# Designing a minibinder against the ferric uptake regulation protein

The target is the bacterial ferric uptake regulation protein.

Target sequence: MSETFIPKFYGYLKERGLKWTPERKKVFEEAFNIQGHFEAEDLAYRLRKKGSRVSKATVYRTLPILVKAGLIKEAIHGEKRLCYECVREGERHDHLICLKCGEIVEFKKSSLRKIEEEICRENQFEPQKVLIEIFGYCKKCQ

Starting minibinder sequence: MIKYEIVIRIFQKNKILIIRITKYKDGSVLIIIRKDTYETDENGRKRFVSATIRIIEYPPDDQ

Modelled complex:
């Protein structure tokens, strides 16, 4: 899904006089493959594991650019660790969570949107954020 | 013993609506509907003010 955000990233780089490089593209694409929060070190590891030649330095330099471009956001600071999460406006993932092993599976189900709308209407809520979690047992823990 | 649980959280500026639905293996169902209300002070800090809680229970399945 990084392809839908390429025009935004390219446009930001051009506006700031920064080069569109294969390395920056790879950092951006890999960041958008990660669901949820990640640290710069995790991103660099994933790129190296895939055989990429993108350096750690490039990862560390590119992440602030992505933040300033509004493509990712910094997560909560509080444990001496800086985390990032991709900004996906209008895109939301709900979670299936295994009560036994803790496995987390992300899902989307459009029919849930109608239920959310009904709940909000009945309670006179104008929602800013909705989280749905389903706790159960994965295939291996059944 | 829990068969599954569904938690729905809906956020508004100073309110959170939480719906927790727990289905048990014997067929019984517990539904907890909670609305937490917060207050924003002059410094922009939020503090918990109150909660309203509603509980709905369904009996176990027949044999």
């Amino acid at each position: 899904m990084s392809e839908t955000f390429i025009p935004k990233f390219y446009g930001y780089l051009k506006e700031r006089g920064l080069k569109w490089t294969p390395e920056r593209k790879k950092v951006f694409e890999e960041a958008f493959n990660i669901q949820g929060h990640f640290e710069a070190e995790d991103l660099a590891y994933r790129l190296r594991k895939k055989g990429s030649r993108v350096s750690k330095a490039t990862v560390y330099r590119t992440l602030p650019i992505l933040v300033k471009a509004g493509l990712i956001k910094e997560a909560i600071h509080g444990e001496k660790r800086l985390c990032y999460e991709c900004v996906r406006e209008g895109e939301r993932h709900d979670h299936l969570i295994c009560l036994k092993c803790g496995e987390i599976v992300e899902f989307k189900k459009s029919s849930l949107r109608k239920i959310e709308e009904e709940i909000c209407r009945e309670n006179q809520f104008e929602p800013q954020k909705v989280l749905i979690e389903i706790f159960g047992y994965c295939k291996k823990c059944q | 013993m829990i068969k599954y649980e569904i938690v729905i959280r809906i956020f508004q500026k100073n309110k959170i609506l939480i719906i927790r639905i727990t289905k048990y293996k014997d067929g019984s169902v517990l539904i907890i509907i909670r609305k937490d209300t917060y207050e924003t002070d002059e410094n922009g800090r939020k503090r918990f003010v109150s909660a309203t809680i509603r509980i709905i229970e369904y009996p176990p399945d027949d044999q």

Every structure here is generated by a model, and every effect on binding is predicted by scoring those interfaces, not measured.

1. We begin by changing Phe11 to Leu in the binder's first strand. This ranks worse than the starting design, our reference. Phe11 makes backbone hydrogen bonds with target Gln128 and Lys129 and lies against target Lys129 and Leu131. With leucine, the model cannot place the binder reliably, so the broad ring may help secure this end of the strand.

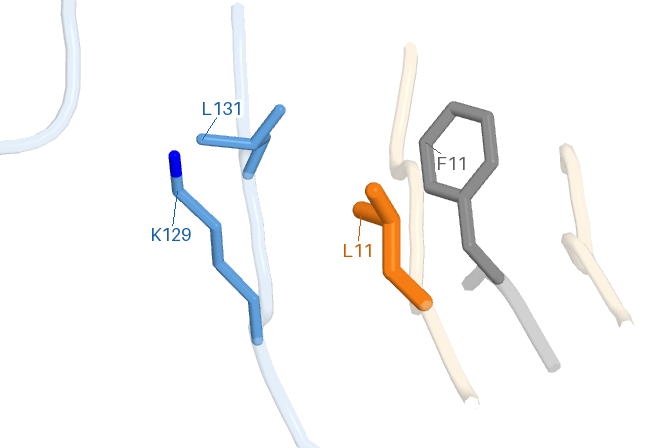
Phe11 to Leu beside target Lys129 and Leu131, with the old side chain gray, the new one orange and target residues blue. Each close-up shows one of several predicted models, with close polar atoms joined by dashes; only those that persist from model to model count as bonds in the text.

2. The next candidate combines Lys3 to Glu, Ile8 to Lys, Gln12 to Glu and Leu17 to Val. It is far inferior by the score, and its placement is uncertain. In the reference, Ile8 touches target Ile132, while Gln12 and Leu17 touch target Phe125. Putting charges against these nonpolar groups is plausibly costly, though no mutation is isolated.

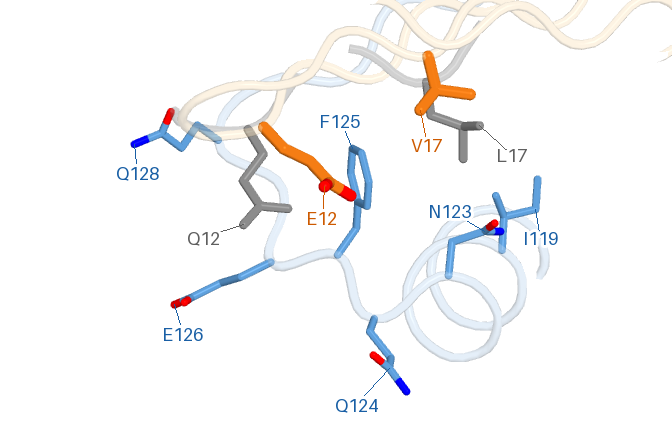
Gln12 to Glu and Leu17 to Val, overlaid on the reference pose near target Asn123, Phe125 and Glu126.

3. Now take Arg9 to Asn, Lys13 to Leu, Lys15 to Leu and Leu17 to Trp. The expected result is greatly reduced affinity, with no dependable complex. Asparagine cannot reproduce the salt bridge from Arg9 to target Glu133, and tryptophan may crowd the space Leu17 occupies beside target Asn123 and Phe125.

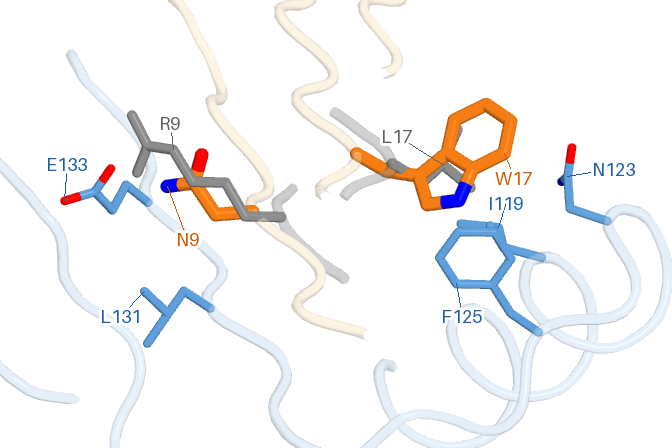
Arg9 to Asn and Leu17 to Trp, overlaid on the reference pose near target Asn123, Phe125 and Glu133.

4. Here we have Ile10 to Phe, in the first strand. It is expected to enhance affinity and becomes the reference. Isoleucine sits among target Ile119, Cys120, Phe125, Pro127 and Val130, a largely hydrophobic pocket where helix, loop and strand meet. Phenylalanine keeps those neighbors and also reaches target Glu116. Better filling apparently outweighs two lost contacts, binder Phe11 with target Leu131 and binder Lys35 with target Phe125.

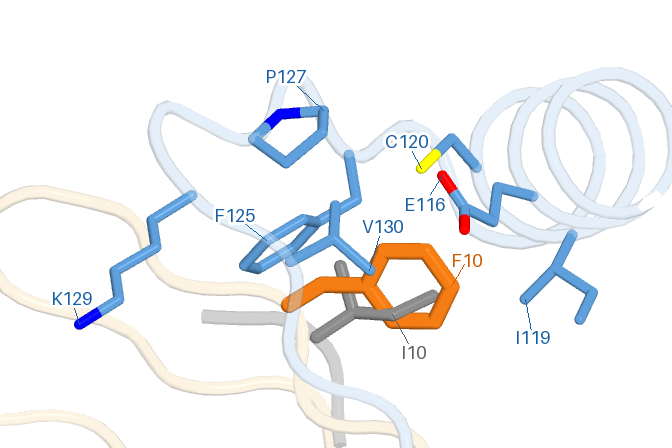
Ile10 to Phe among target Glu116, Ile119, Cys120, Phe125, Pro127 and Val130.

5. Phe10 to Asp comes with Leu17 to Gln, Lys35 to Val and Arg54 to His. The candidate ranks much worse, and the model finds no convincing fit. Lys35 and Arg54 only graze the target, so the likelier causes are a carboxylate in the hydrophobic pocket and a polar group replacing Leu17 against target Phe125.

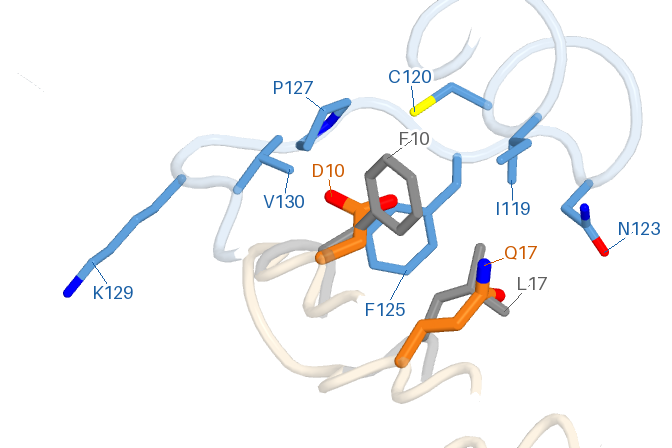
Phe10 to Asp and Leu17 to Gln, overlaid on the reference pose near target Ile119, Phe125 and Val130.

6. With Glu5 to Ile, Asp36 to Ser and Thr52 to Ile, the score is essentially unchanged, and the reference stays. Both residues at binder position 5 lie against target Phe135 and hydrogen-bond to it through the backbone, which needs no particular side chain. The other two positions have no lasting target contact before or after.

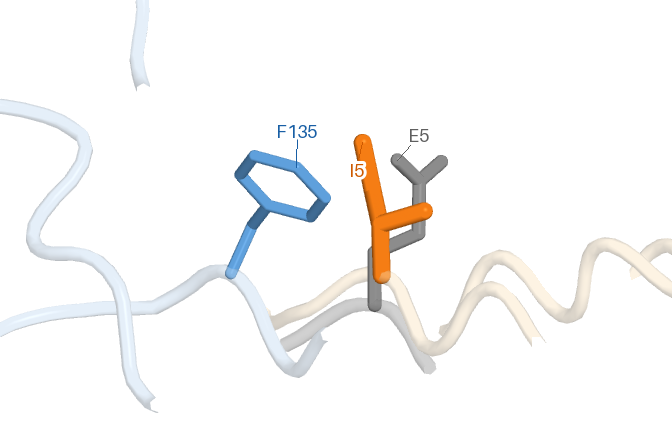
Glu5 to Ile beside target Phe135.

7. Next come Phe11 to Gln, Gln12 to His and Leu17 to Lys. Together they are expected to reduce affinity sharply, and the binder's position becomes uncertain. Phe11's ring against target Lys129 is gone, and a charge replaces Leu17 beside target Phe125. Histidine may also fail to copy Gln12's hydrogen bond to the backbone of target Glu126.

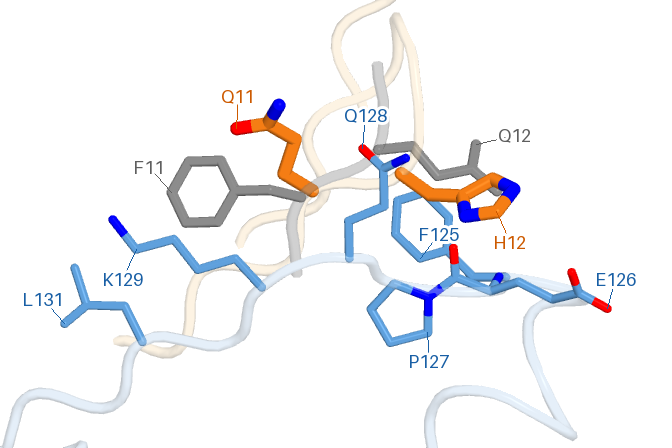
Phe11 to Gln and Gln12 to His, overlaid on the reference pose near target Phe125, Glu126 and Lys129.

8. This candidate carries Lys15 to Asn, Ile33 to Val and Arg54 to Trp. By the score it is much inferior, with no trustworthy placement. Lys15, in the second strand, rests against target Phe125, which the shorter asparagine may not reach. The other two only brush target Asn123, so the contacts hardly explain a loss this large.

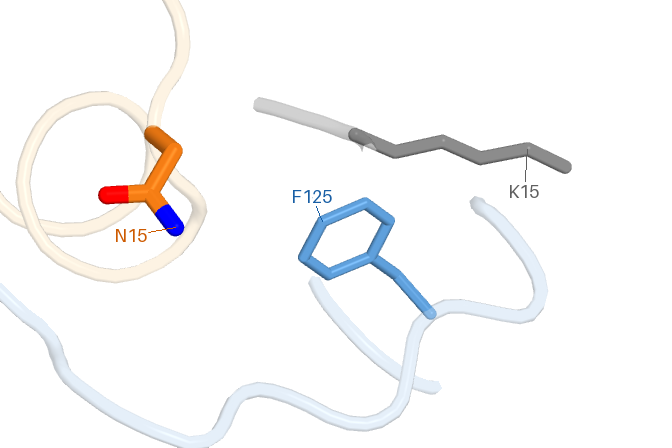
Lys15 to Asn, overlaid on the reference pose beside target Phe125.

9. Consider Phe10 to Tyr, which adds a single hydroxyl. It ranks far worse, and no reliable complex emerges. The reference ring is surrounded by target residues including Ile119, Cys120 and Val130. My inference is that the pocket offers the hydroxyl too little room or no hydrogen-bond partner.

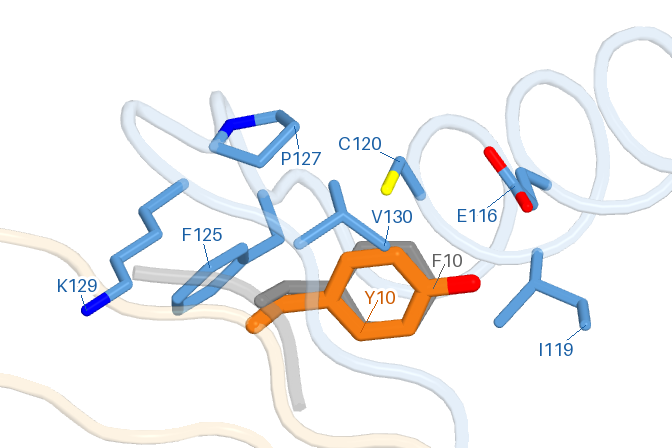
Phe10 to Tyr with target Glu116, Ile119, Cys120, Phe125 and Val130.

10. We turn to Ile2 to Pro, Glu5 to Gln and Ile8 to Gln. A large reduction in affinity is expected, and the pose is unresolved. Ile2 scarcely meets the target, and position 5 has already tolerated a change. Suspicion therefore falls on replacing Ile8, the nonpolar partner of target Ile132, although proline could also disturb the binder.

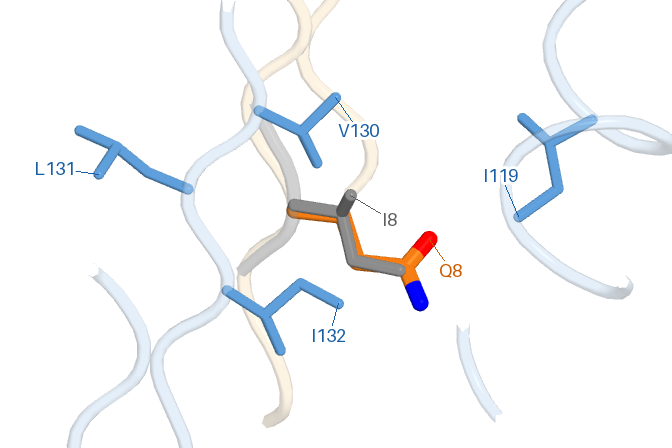
Ile8 to Gln near target Val130, Leu131 and Ile132.

11. Val7 to Ala joins Phe11 to Trp, Gln12 to Thr and Lys13 to Gly. This candidate is inferior by the score. The hydrogen bonds at these positions survive, and tryptophan adds contacts with target Val130 and Leu131. However, alanine loses Val7's contact with target Phe135. That loss, or glycine loosening the binder's loop, may outweigh the added surface.

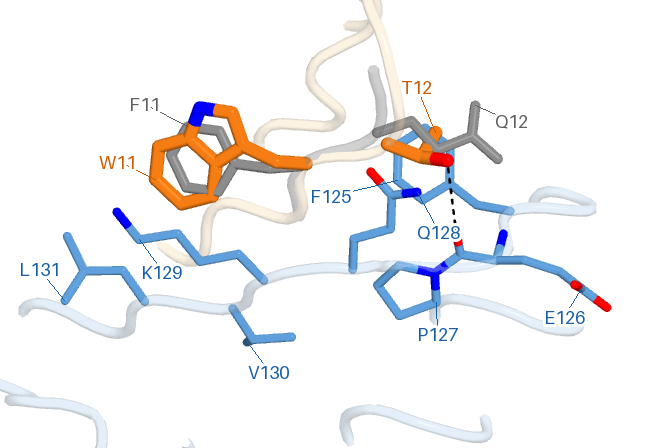
Phe11 to Trp and Gln12 to Thr near target Phe125, Glu126, Lys129 and Leu131.

12. Now we combine Glu5 to Ile, Lys25 to Arg and Lys46 to Phe. The candidate ranks better, and all three pass into the new reference. Ile5 keeps the old contacts with target Phe135, Arg25 just brushes target Tyr137 from a loop, and Phe46, in the fourth strand, has no persistent partner in this model. These contacts do not account for the gain.

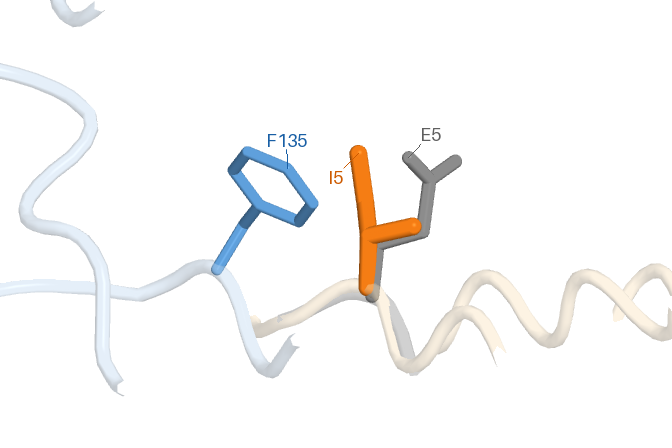
Glu5 to Ile beside target Phe135, with the old binder overlaid on the new pose.

13. The mutations here are Ile5 to Val, Phe11 to Gln, Leu17 to Ile and Arg25 to His. They rank much worse, leaving the placement in doubt. As in candidate 7, the ring against target Lys129 is removed. Isoleucine is as nonpolar as leucine, but its different branching may fit target Asn123 and Phe125 less well.

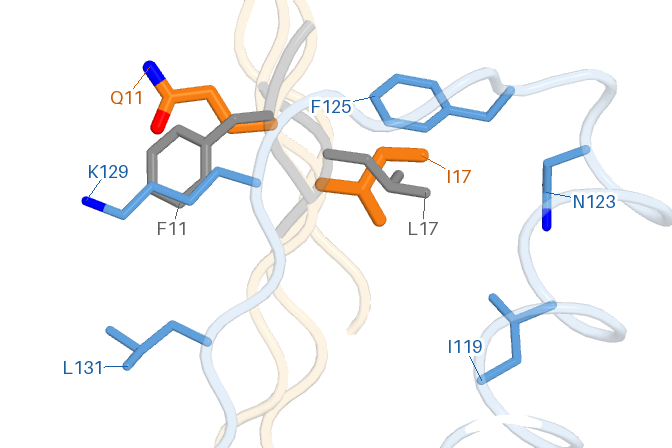
Phe11 to Gln and Leu17 to Ile near target Asn123, Phe125, Lys129 and Leu131.

14. Lys13 to Pro alters the loop after the first strand. Expected affinity is about the same, so the reference stands. Lysine's backbone hydrogen bond to target Gln128 disappears, consistent with proline having no amide hydrogen. The proline ring rests against that glutamine instead, apparently an even trade.

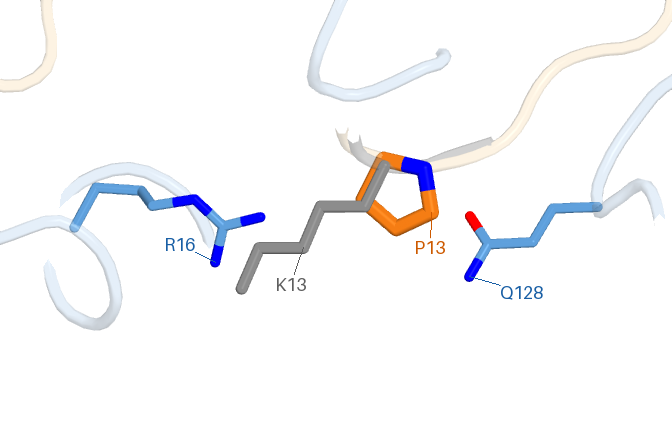
Lys13 to Pro near target Arg16 and Gln128, with the old binder overlaid on the new pose.

15. Thr52 to Ile, by itself, ranks level with the reference and is not kept. Neither side chain at this fourth-strand position consistently touches the target, so the extra nonpolar surface seems to go unused.

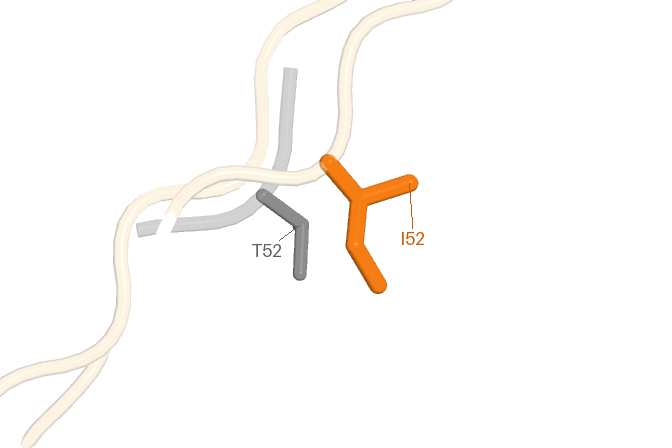
Thr52 to Ile, with no target residue close enough to draw.

16. Take Ile8 to Arg, Leu17 to Asp, Arg25 to Gln and Asn43 to Ala. The score marks this candidate as far inferior, and no credible pose results. Arg25 and Asn43 have little or no target contact. More plausibly, charges make poor substitutes for Ile8 against target Ile132 and Leu17 against target Phe125.

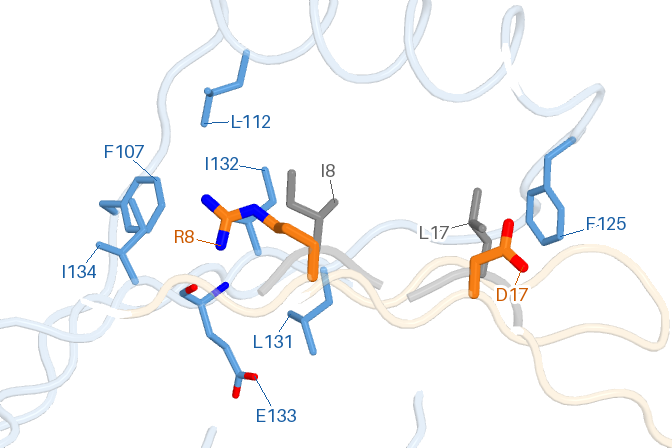
Ile8 to Arg and Leu17 to Asp, overlaid on the reference pose near target Phe125, Ile132 and Ile134.

17. Lys13 to Pro returns with Ile18 to Thr, Ile33 to Thr and Tyr38 to Phe. The set is expected to enhance affinity and becomes the reference. Pro13 touches target Glu3 as well as Gln128, and Phe38, in the third strand, gains a contact with target Tyr10. Binder Arg9 trades its salt bridge to target Glu133 for one to Glu15, and hydrogen-bonds to the backbone of target Gly11. The threonines add no contacts. Engaging the target's N-terminal helical region may explain the gain, but no single mutation can claim it.

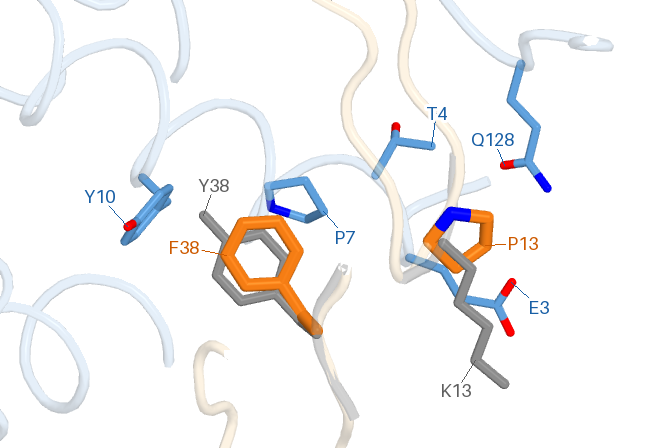
Lys13 to Pro and Tyr38 to Phe near target Glu3, Tyr10 and Gln128, with the old binder overlaid on the new pose.

18. We change Phe10 to Leu. It ranks worse, and phenylalanine stays. Leucine still touches target Cys120, Phe125, Pro127 and Val130 but loses Glu116 and Ile119, suggesting an underfilled pocket. Elsewhere, binder Lys35 regains target Phe125, while binder Arg34 loses contact with target Lys14.

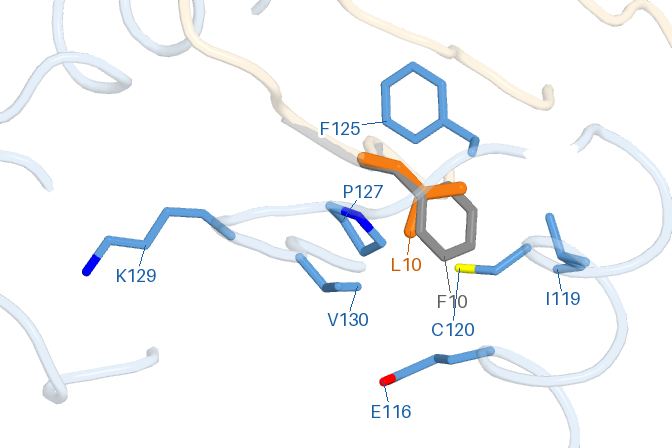
Phe10 to Leu among target Glu116, Ile119, Cys120, Phe125, Pro127 and Val130.

The best design is candidate 17, which also inherits the mutations of candidates 4 and 12. It ranks far better than the start, and its interface is predicted with confidence.

Final sequence: MIKYIIVIRFFQPNKILTIRITKYRDGSVLIITRKDTFETDENGRFRFVSATIRIIEYPPDDQ

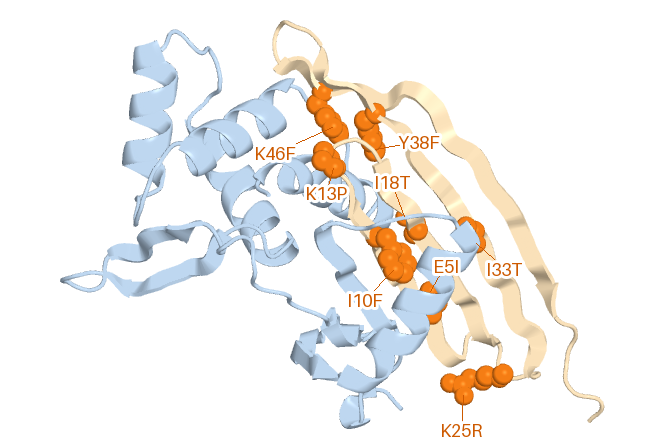
The final complex, with the target pale blue, the binder pale orange and side chains that differ from the start as orange spheres.

So what does this target want? The predictions favor a binder strand paired with the target's strand from Gln128 to Phe135, through backbone hydrogen bonds at binder positions 5, 7, 9 and 11. The clearest side-chain preference is phenylalanine at position 10, filling the pocket around target Ile119, Phe125 and Val130. Isoleucine and leucine rank worse there, and tyrosine far worse. At position 11, phenylalanine is also favored over leucine.

The models further favor nonpolar Ile6, Val7 and Ile8 against target Ile134, Phe135 and Ile132, respectively, and Gln12, Lys15 and Leu17 around target Phe125. These preferences rest on contacts and grouped mutations, so they are less certain. The final model also engages the target's N-terminal helical region: binder Phe38 meets Tyr10, binder Phe46 meets Ile6 and Pro7, and binder Arg9 and Arg20 form salt bridges with Glu15.

Binder positions 5, 13 and 52 appear more forgiving. What the predictions suggest avoiding is a hydroxyl or charge in the pocket, the loss of the ring at position 11, and polar or charged replacements for Ile8 and Leu17.